# Fitting a minibinder to a DUF3168 protein, swap by swap

A lone tryptophan sits on a β-sheet of the DUF3168 domain-containing protein from Hyphomicrobiales, sharing its strand with a histidine, a threonine and a tyrosine. That face was the target of a 79-residue minibinder. Every structure and outcome here was computed rather than measured, so effects on binding are at best reasonable guesses.

Target: MAPDRALQRALLARFLAEPALLALVPAANIIDGDGAPQRFPSILFGEGQAVREPQSLCGRERRLYATLHVWTKSAPLARDIADGIVAAVEGATLPLEGGHRAVTAIVSSSRLLRDPDGETSHGVVTVESLVEVAR

Starting binder: DVKRLKAAAKEEARERLEEIAREKYGDRVRNIWADHAFVFELEDGRRRFVIIFFVELENGSLHLYVFYFIDNEFIGVED

Modelled complex:
């Protein structure tokens, strides 16, 4: 399993195991695949990016970016969900499939946007993880 | 169909972003990548696209850009 897919699956599993987050977003609306039309409230995964860690001495480390898109009809709710994502990511170890190891995982940025329709809120939460790739 | 309209919007958004990034960051741009494209169906049957890009600079910073379309018409960009 590719390390970026392993990270996305670990994040999904983490969110589905977090009662505080599920109180804000129905589990069915936390989706890791390419999407049907948006539901509200929801958390969707972006495609993300994998970048080779330039300081890696062994060449086995990758810097991964996983992006999470929060869609709501309420700006306070989008903020609460984004905060819930931060707590979930930074409050637990993320076990990765495929023999990969997440050395670090943090929320490196969180942006709250108002969609041009004036009623929809869009949170963009970026998770940055240094991953040691399996042999 | 929706897939073709989305792909066209992504291509136009990338072209617009390349120009924005050249003017704003110049040689500091390391990468520009597409993150996702969301679709919303409007009541009148038109489709609204929200296209997400990141500009990565040489210093490692990421800059979010969000492009808005209705069908094939560019509406605006937000950073």
């Amino acid at each position: 399993m590719a390390p970026d897919r392993a990270l996305q699956r670990a994040l999904l599993a983490r969110f589905l195991a977090e009662p505080a987050l599920l109180a804000l977003v129905p589990a069915a609306n936390i989706i890791d695949g390419d999407g049907a039309p948006q539901r509200f409230p929801s958390i969707l995964f972006g495609e993300g990016q994998a970048v080779r860690e330039p300081q890696s001495l062994c060449g086995r480390e990758r810097r991964l970016y996983a992006t999470l898109h929060v869609w709501t009809k309420s700006a306070p709710l989008a903020r609460d969900i984004a905060d819930g994502i931060v707590a979930a990511v930074e409050g637990a170890t993320l076990p990765l499939e495929g023999g990969h190891r997440a050395v670090t995982a943090i929320v490196s940025s969180s942006r709250l946007l108002r969609d041009p329709d004036g009623e929809t809120s869009h949170g963009v939460v970026t998770v940055e993880s240094l991953v040691e790739v399996a042999r | 169909d929706v897939k073709r309209l989305k792909a066209a919007a992504k291509e136009e958004a990338r072209e617009r972003l390349e120009e924005i990034a050249r003017e704003k960051y110049g040689d500091r741009v390391r990468n520009i990548w597409a993150d996702h494209a969301f679709v919303f169906e409007l009541e009148d049957g038109r489709r609204r696209f929200v296209i997400i890009f990141f500009v990565e600079l040489e210093n490692g910073s990421l800059h979010l850009y969000v492009f808005y379309f209705i069908d094939n018409e560019f509406i605006g960009v937000e950073d």

A script chose the swaps, and each round was built on and compared with the reference, the best design so far.

## Round 1: F38T

The predicted effect of F38T on affinity was severely detrimental. On the binder's first strand, F38 had nestled against target Q38, L44, H69 and W71. Threonine reached only target P37 and W71, probably too small to fill the ring's place. The swap was dropped.

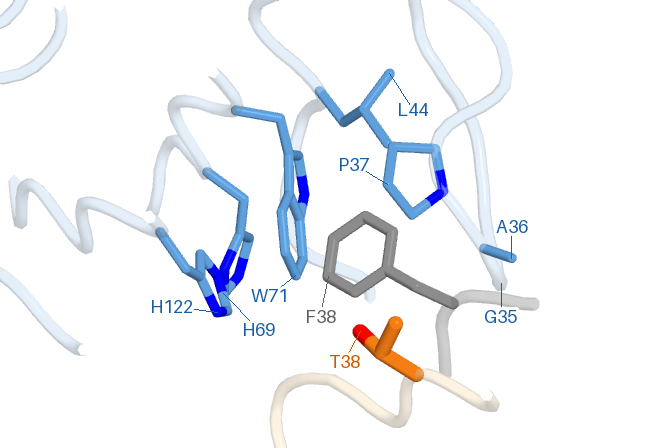
F38T near target L44, H69 and W71, with the old side chain gray, the new one orange and target residues blue. These views use one predicted model apiece and draw its polar contacts as dashes; the text goes by what most predictions agree on, which may be fewer bonds.

## Round 2: W33S and D35K

With W33S and D35K, the binder was predicted to grip far worse. On the first strand, W33 had rested against target Q49, while D35 hydrogen-bonded to target T67, H69 and the backbone of E47 and G48. The variant could not be placed reliably and was discarded. Lysine cannot accept hydrogen bonds as aspartate does, but either swap could have been responsible.

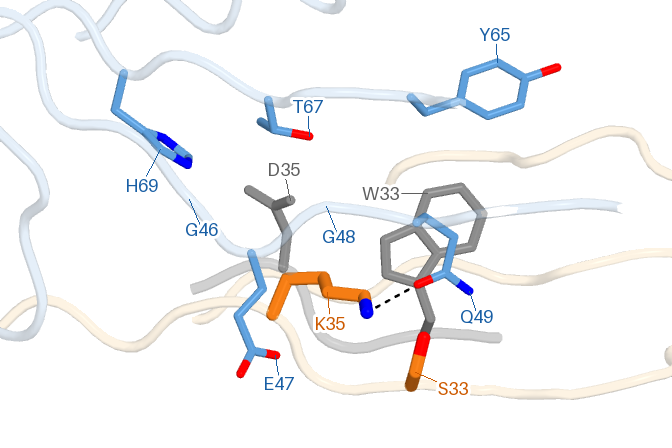
W33S and D35K beside target E47, Q49, T67 and H69.

## Round 3: Y68K

Y68K seemed to hurt predicted binding badly. On the third strand, lysine still touched target P116, as tyrosine had, though a flat ring plausibly suits proline better. Elsewhere, binder F38 and F40 lost target Q38, and binder F40 traded the target's own F40 for P37. Tyrosine stayed.

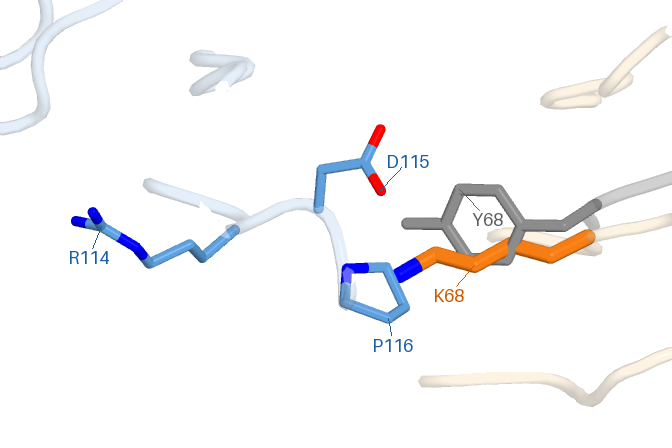
Y68K beside target R114, D115 and P116.

## Round 4: A37T

A37T was flagged in the prediction as probably tighter than the reference, and was carried forward. Neither residue at this first-strand position made steady target contact. Threonine favors β-strands and may have steadied this one. Binder F38 and F40 shifted much as in round 3, so the contacts don't explain the gain.

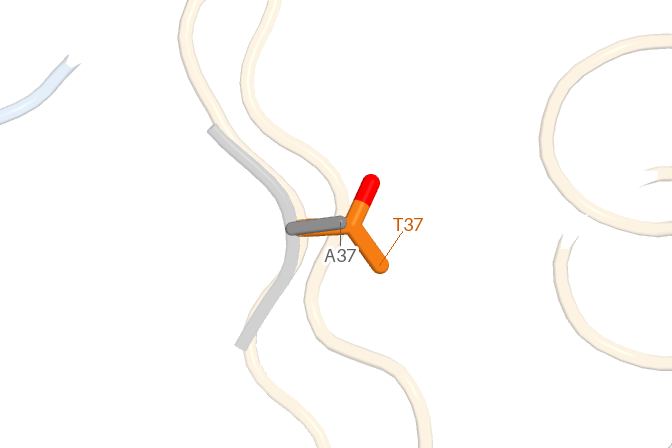
A37T, with no target residue close enough to draw.

## Round 5: E56L and E78R

Modelling placed E56L with E78R above the reference, and both were kept. On the second strand, E56 had only grazed target V51, whereas leucine settled against V51 and Y65, a plausible hydrophobic match. On the fourth strand, E78 had leaned on target L113, while arginine merely brushed L113 and R114.

Binder W33 also gained target Y65, and binder H36 formed a hydrogen bond to the backbone of target G35. Leucine is the tempting explanation, but neither swap was tested alone.

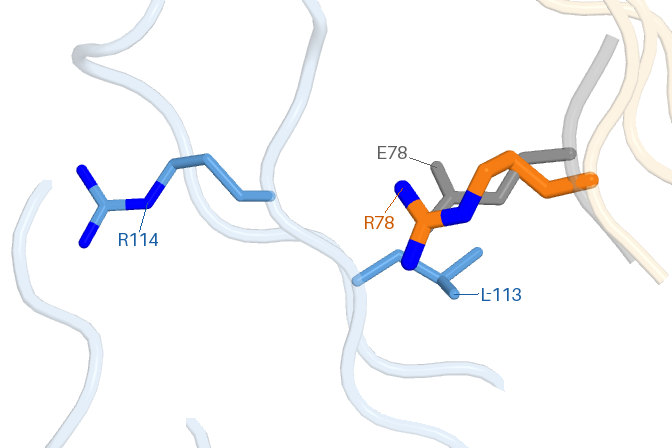
E78R beside target L113 and R114.

## Round 6: F40W

No effect on affinity was expected from F40W. The larger first-strand ring kept target P37 and W71 and added A36, but the H36 bond disappeared, as did the salt bridge from binder R48 to target D117. Gains and losses may have cancelled, and the reference stood.

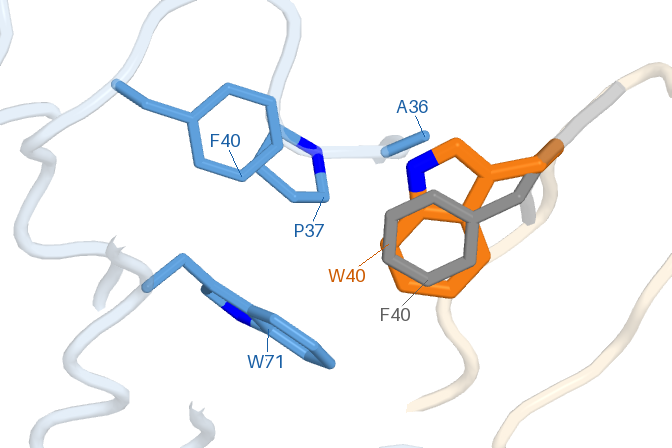
Binder F40W beside target A36, P37, F40 and W71.

## Round 7: N59D and D79H

With N59D and D79H, the modelled grip was about the same. Both sit in binder loops. Position 59 had no steady target contact either way, and position 79 kept bonding to target R111 through its backbone, which histidine also offers. Neither swap was kept.

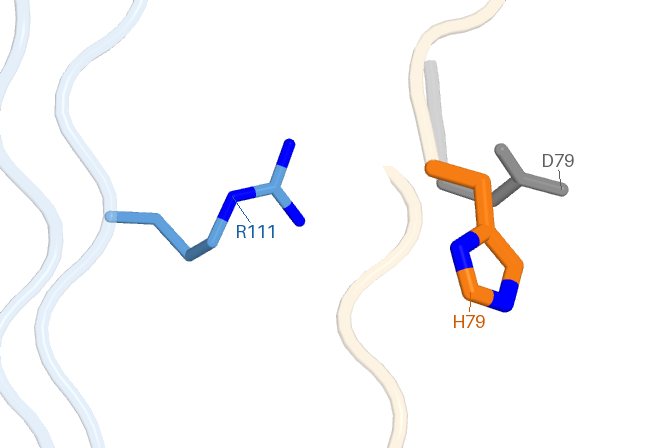
D79H beside target R111.

## Round 8: V39T and I51V

V39T with I51V seemed to do nothing to predicted binding. Binder position 39, on the first strand, skimmed target A36 before and after, while position 51, on the second, never steadily engaged the target. The reference was unchanged.

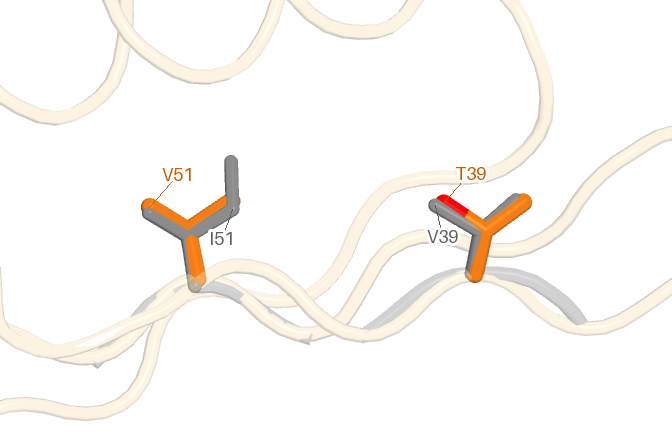
V39T and I51V, with no target residue close enough to draw.

## Round 9: W33Y and Y68K

The prediction flagged W33Y with Y68K as probably far looser than the reference. Binder Y33 touched target G48 and Q49 but lost Y65. Binder K68 exchanged target P116 for a salt bridge to D115, while binder R48 lost its bridge to D117. Y68K had already fared badly alone, so W33Y's share was unclear. Both were dropped.

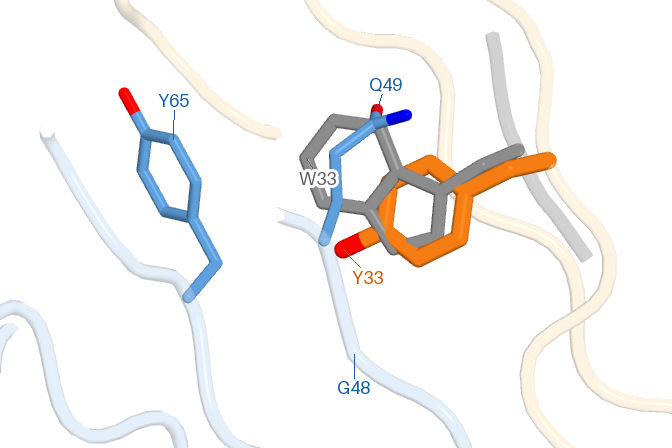
W33Y beside target G48, Q49 and Y65.

## Round 10: I52V and D71G

Computation put I52V with D71G level with the reference, which stayed. On the second strand, the shorter valine still reached target H69. Binder loop position 71 had no lasting target contact as either residue.

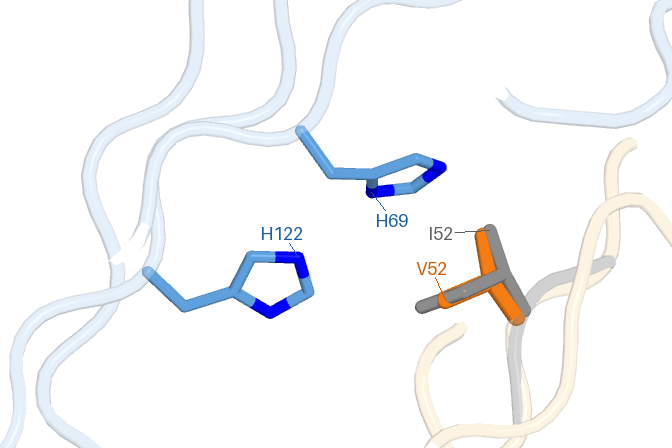
I52V beside target H69 and H122.

## Round 11: R30L and V50L

The expected effect of R30L and V50L on affinity was strongly detrimental. First-strand R30 had hydrogen-bonded to the backbone of target R52, which leucine's side chain cannot do. Second-strand V50 had sat snugly against target W71, whereas leucine only grazed W71, D115 and H122. Binder F38 also lost target P37 and L44, perhaps through crowding. The pair was rejected, with the blame unresolved.

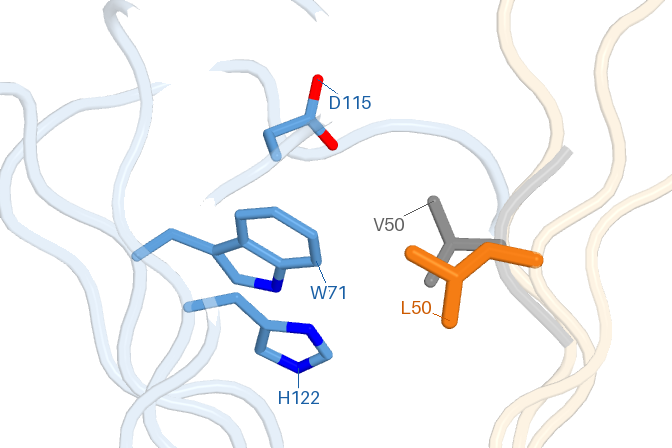
V50L beside target W71, D115 and H122.

## Round 12: F38Y and I52L

With F38Y and I52L, the binder was predicted to hold the target less well. Y38 kept phenylalanine's partners, and L52 added target H122 and V124 to H69. The contacts don't explain the decline, though a buried hydroxyl or leucine's different branching might. Neither swap survived.

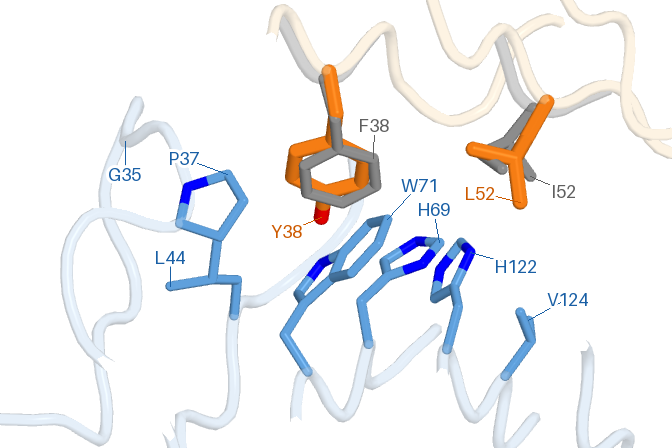
F38Y and I52L among target L44, H69, W71, H122 and V124.

## Round 13: W33T and L64V

W33T with L64V appeared to do heavy damage to modelled binding. Threonine hydrogen-bonded to target Q49 but gave up tryptophan's packing against Q49 and Y65. On the third strand, valine scarcely reached target R111 and V124, where leucine had rested. Either loss of bulk could have mattered, and both swaps were discarded.

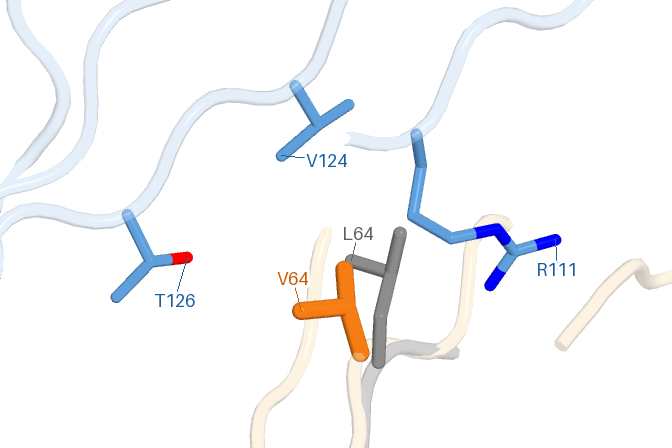
L64V beside target R111, V124 and T126.

## Round 14: L64Q

L64Q was flagged as probably looser in the prediction. Glutamine kept target V124 but lost R111, suggesting that leucine better suited the hydrocarbon stretch of that arginine. Leucine stayed.

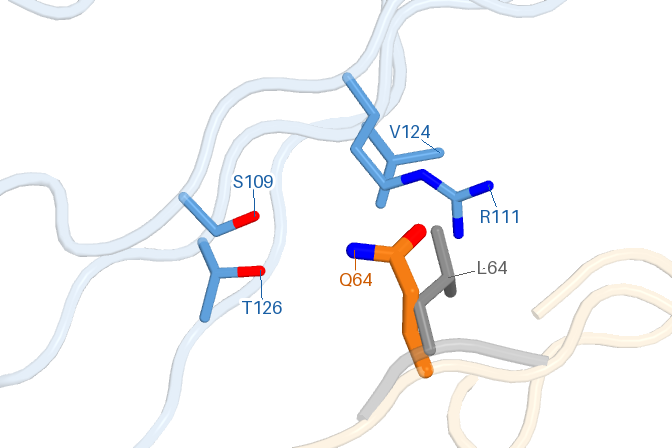
L64Q beside target S109, R111, V124 and T126.

## Round 15: D79H

Modelling placed D79H alone level with the reference. The binder's terminal backbone bond to target R111 faded to a glancing contact, so it probably contributed little. The swap was not adopted.

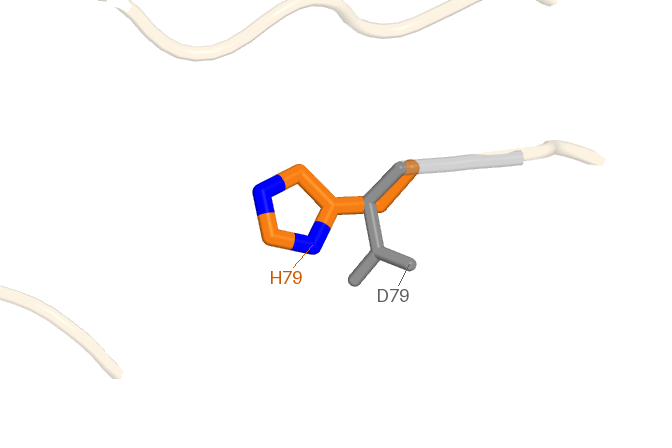
D79H, with no target residue close enough to draw.

## Round 16: I52V

No change in affinity was expected from I52V alone. As in round 10, valine preserved contact with target H69, suggesting that isoleucine's extra carbon was dispensable. The reference remained.

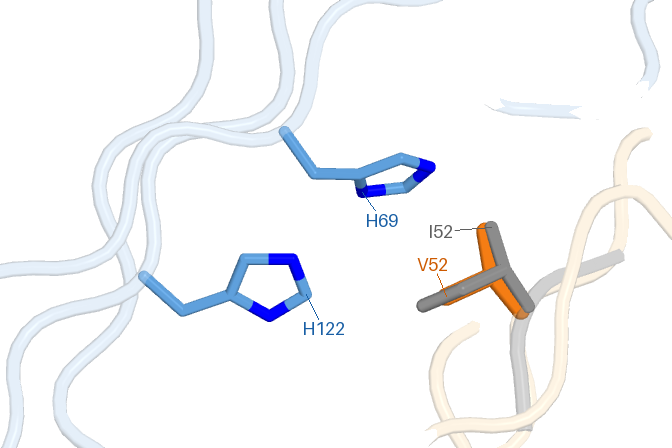
I52V beside target H69 and H122.

## The final design

The best design carried A37T, E56L and E78R. It was predicted to bind better than the start, with a confidently modelled interface.

Final binder: DVKRLKAAAKEEARERLEEIAREKYGDRVRNIWADHTFVFELEDGRRRFVIIFFVLLENGSLHLYVFYFIDNEFIGVRD

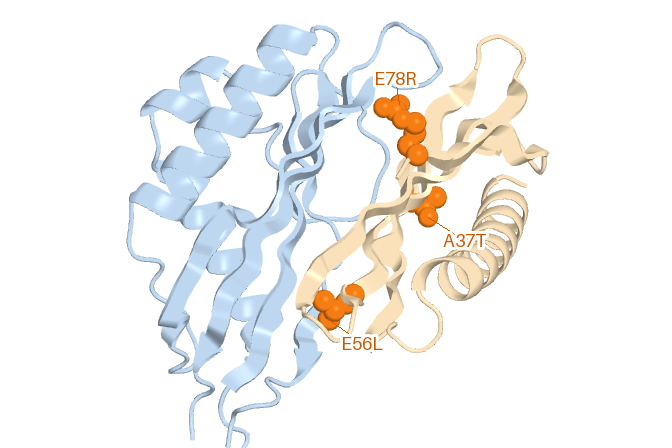
The final complex, with the target pale blue, the binder pale orange and side chains changed from the start as orange spheres.

## What this target wants

The predictions favor a binder sheet with a largely hydrophobic face. Single swaps support phenylalanine at binder position 38 against target L44, H69 and W71, leucine at 64 against target R111 and V124, and tyrosine at 68 against target P116.

Paired swaps suggest, less firmly, keeping binder W33 over target Q49 and Y65, V50 against target W71, and L56 against target V51 and Y65. The same caution applies to the binder's polar anchors, D35 and R30, which both bond to target backbone. Threonine was favored at binder position 37 despite lacking steady contact.

Binder position 40 tolerated a larger ring, 52 a smaller branched side chain, and the tested loop positions mattered little. Extra contacts alone did not promise improvement. Above all, the predictions favor keeping the fitted aromatic and aliphatic side chains and avoiding small, polar or charged replacements for them.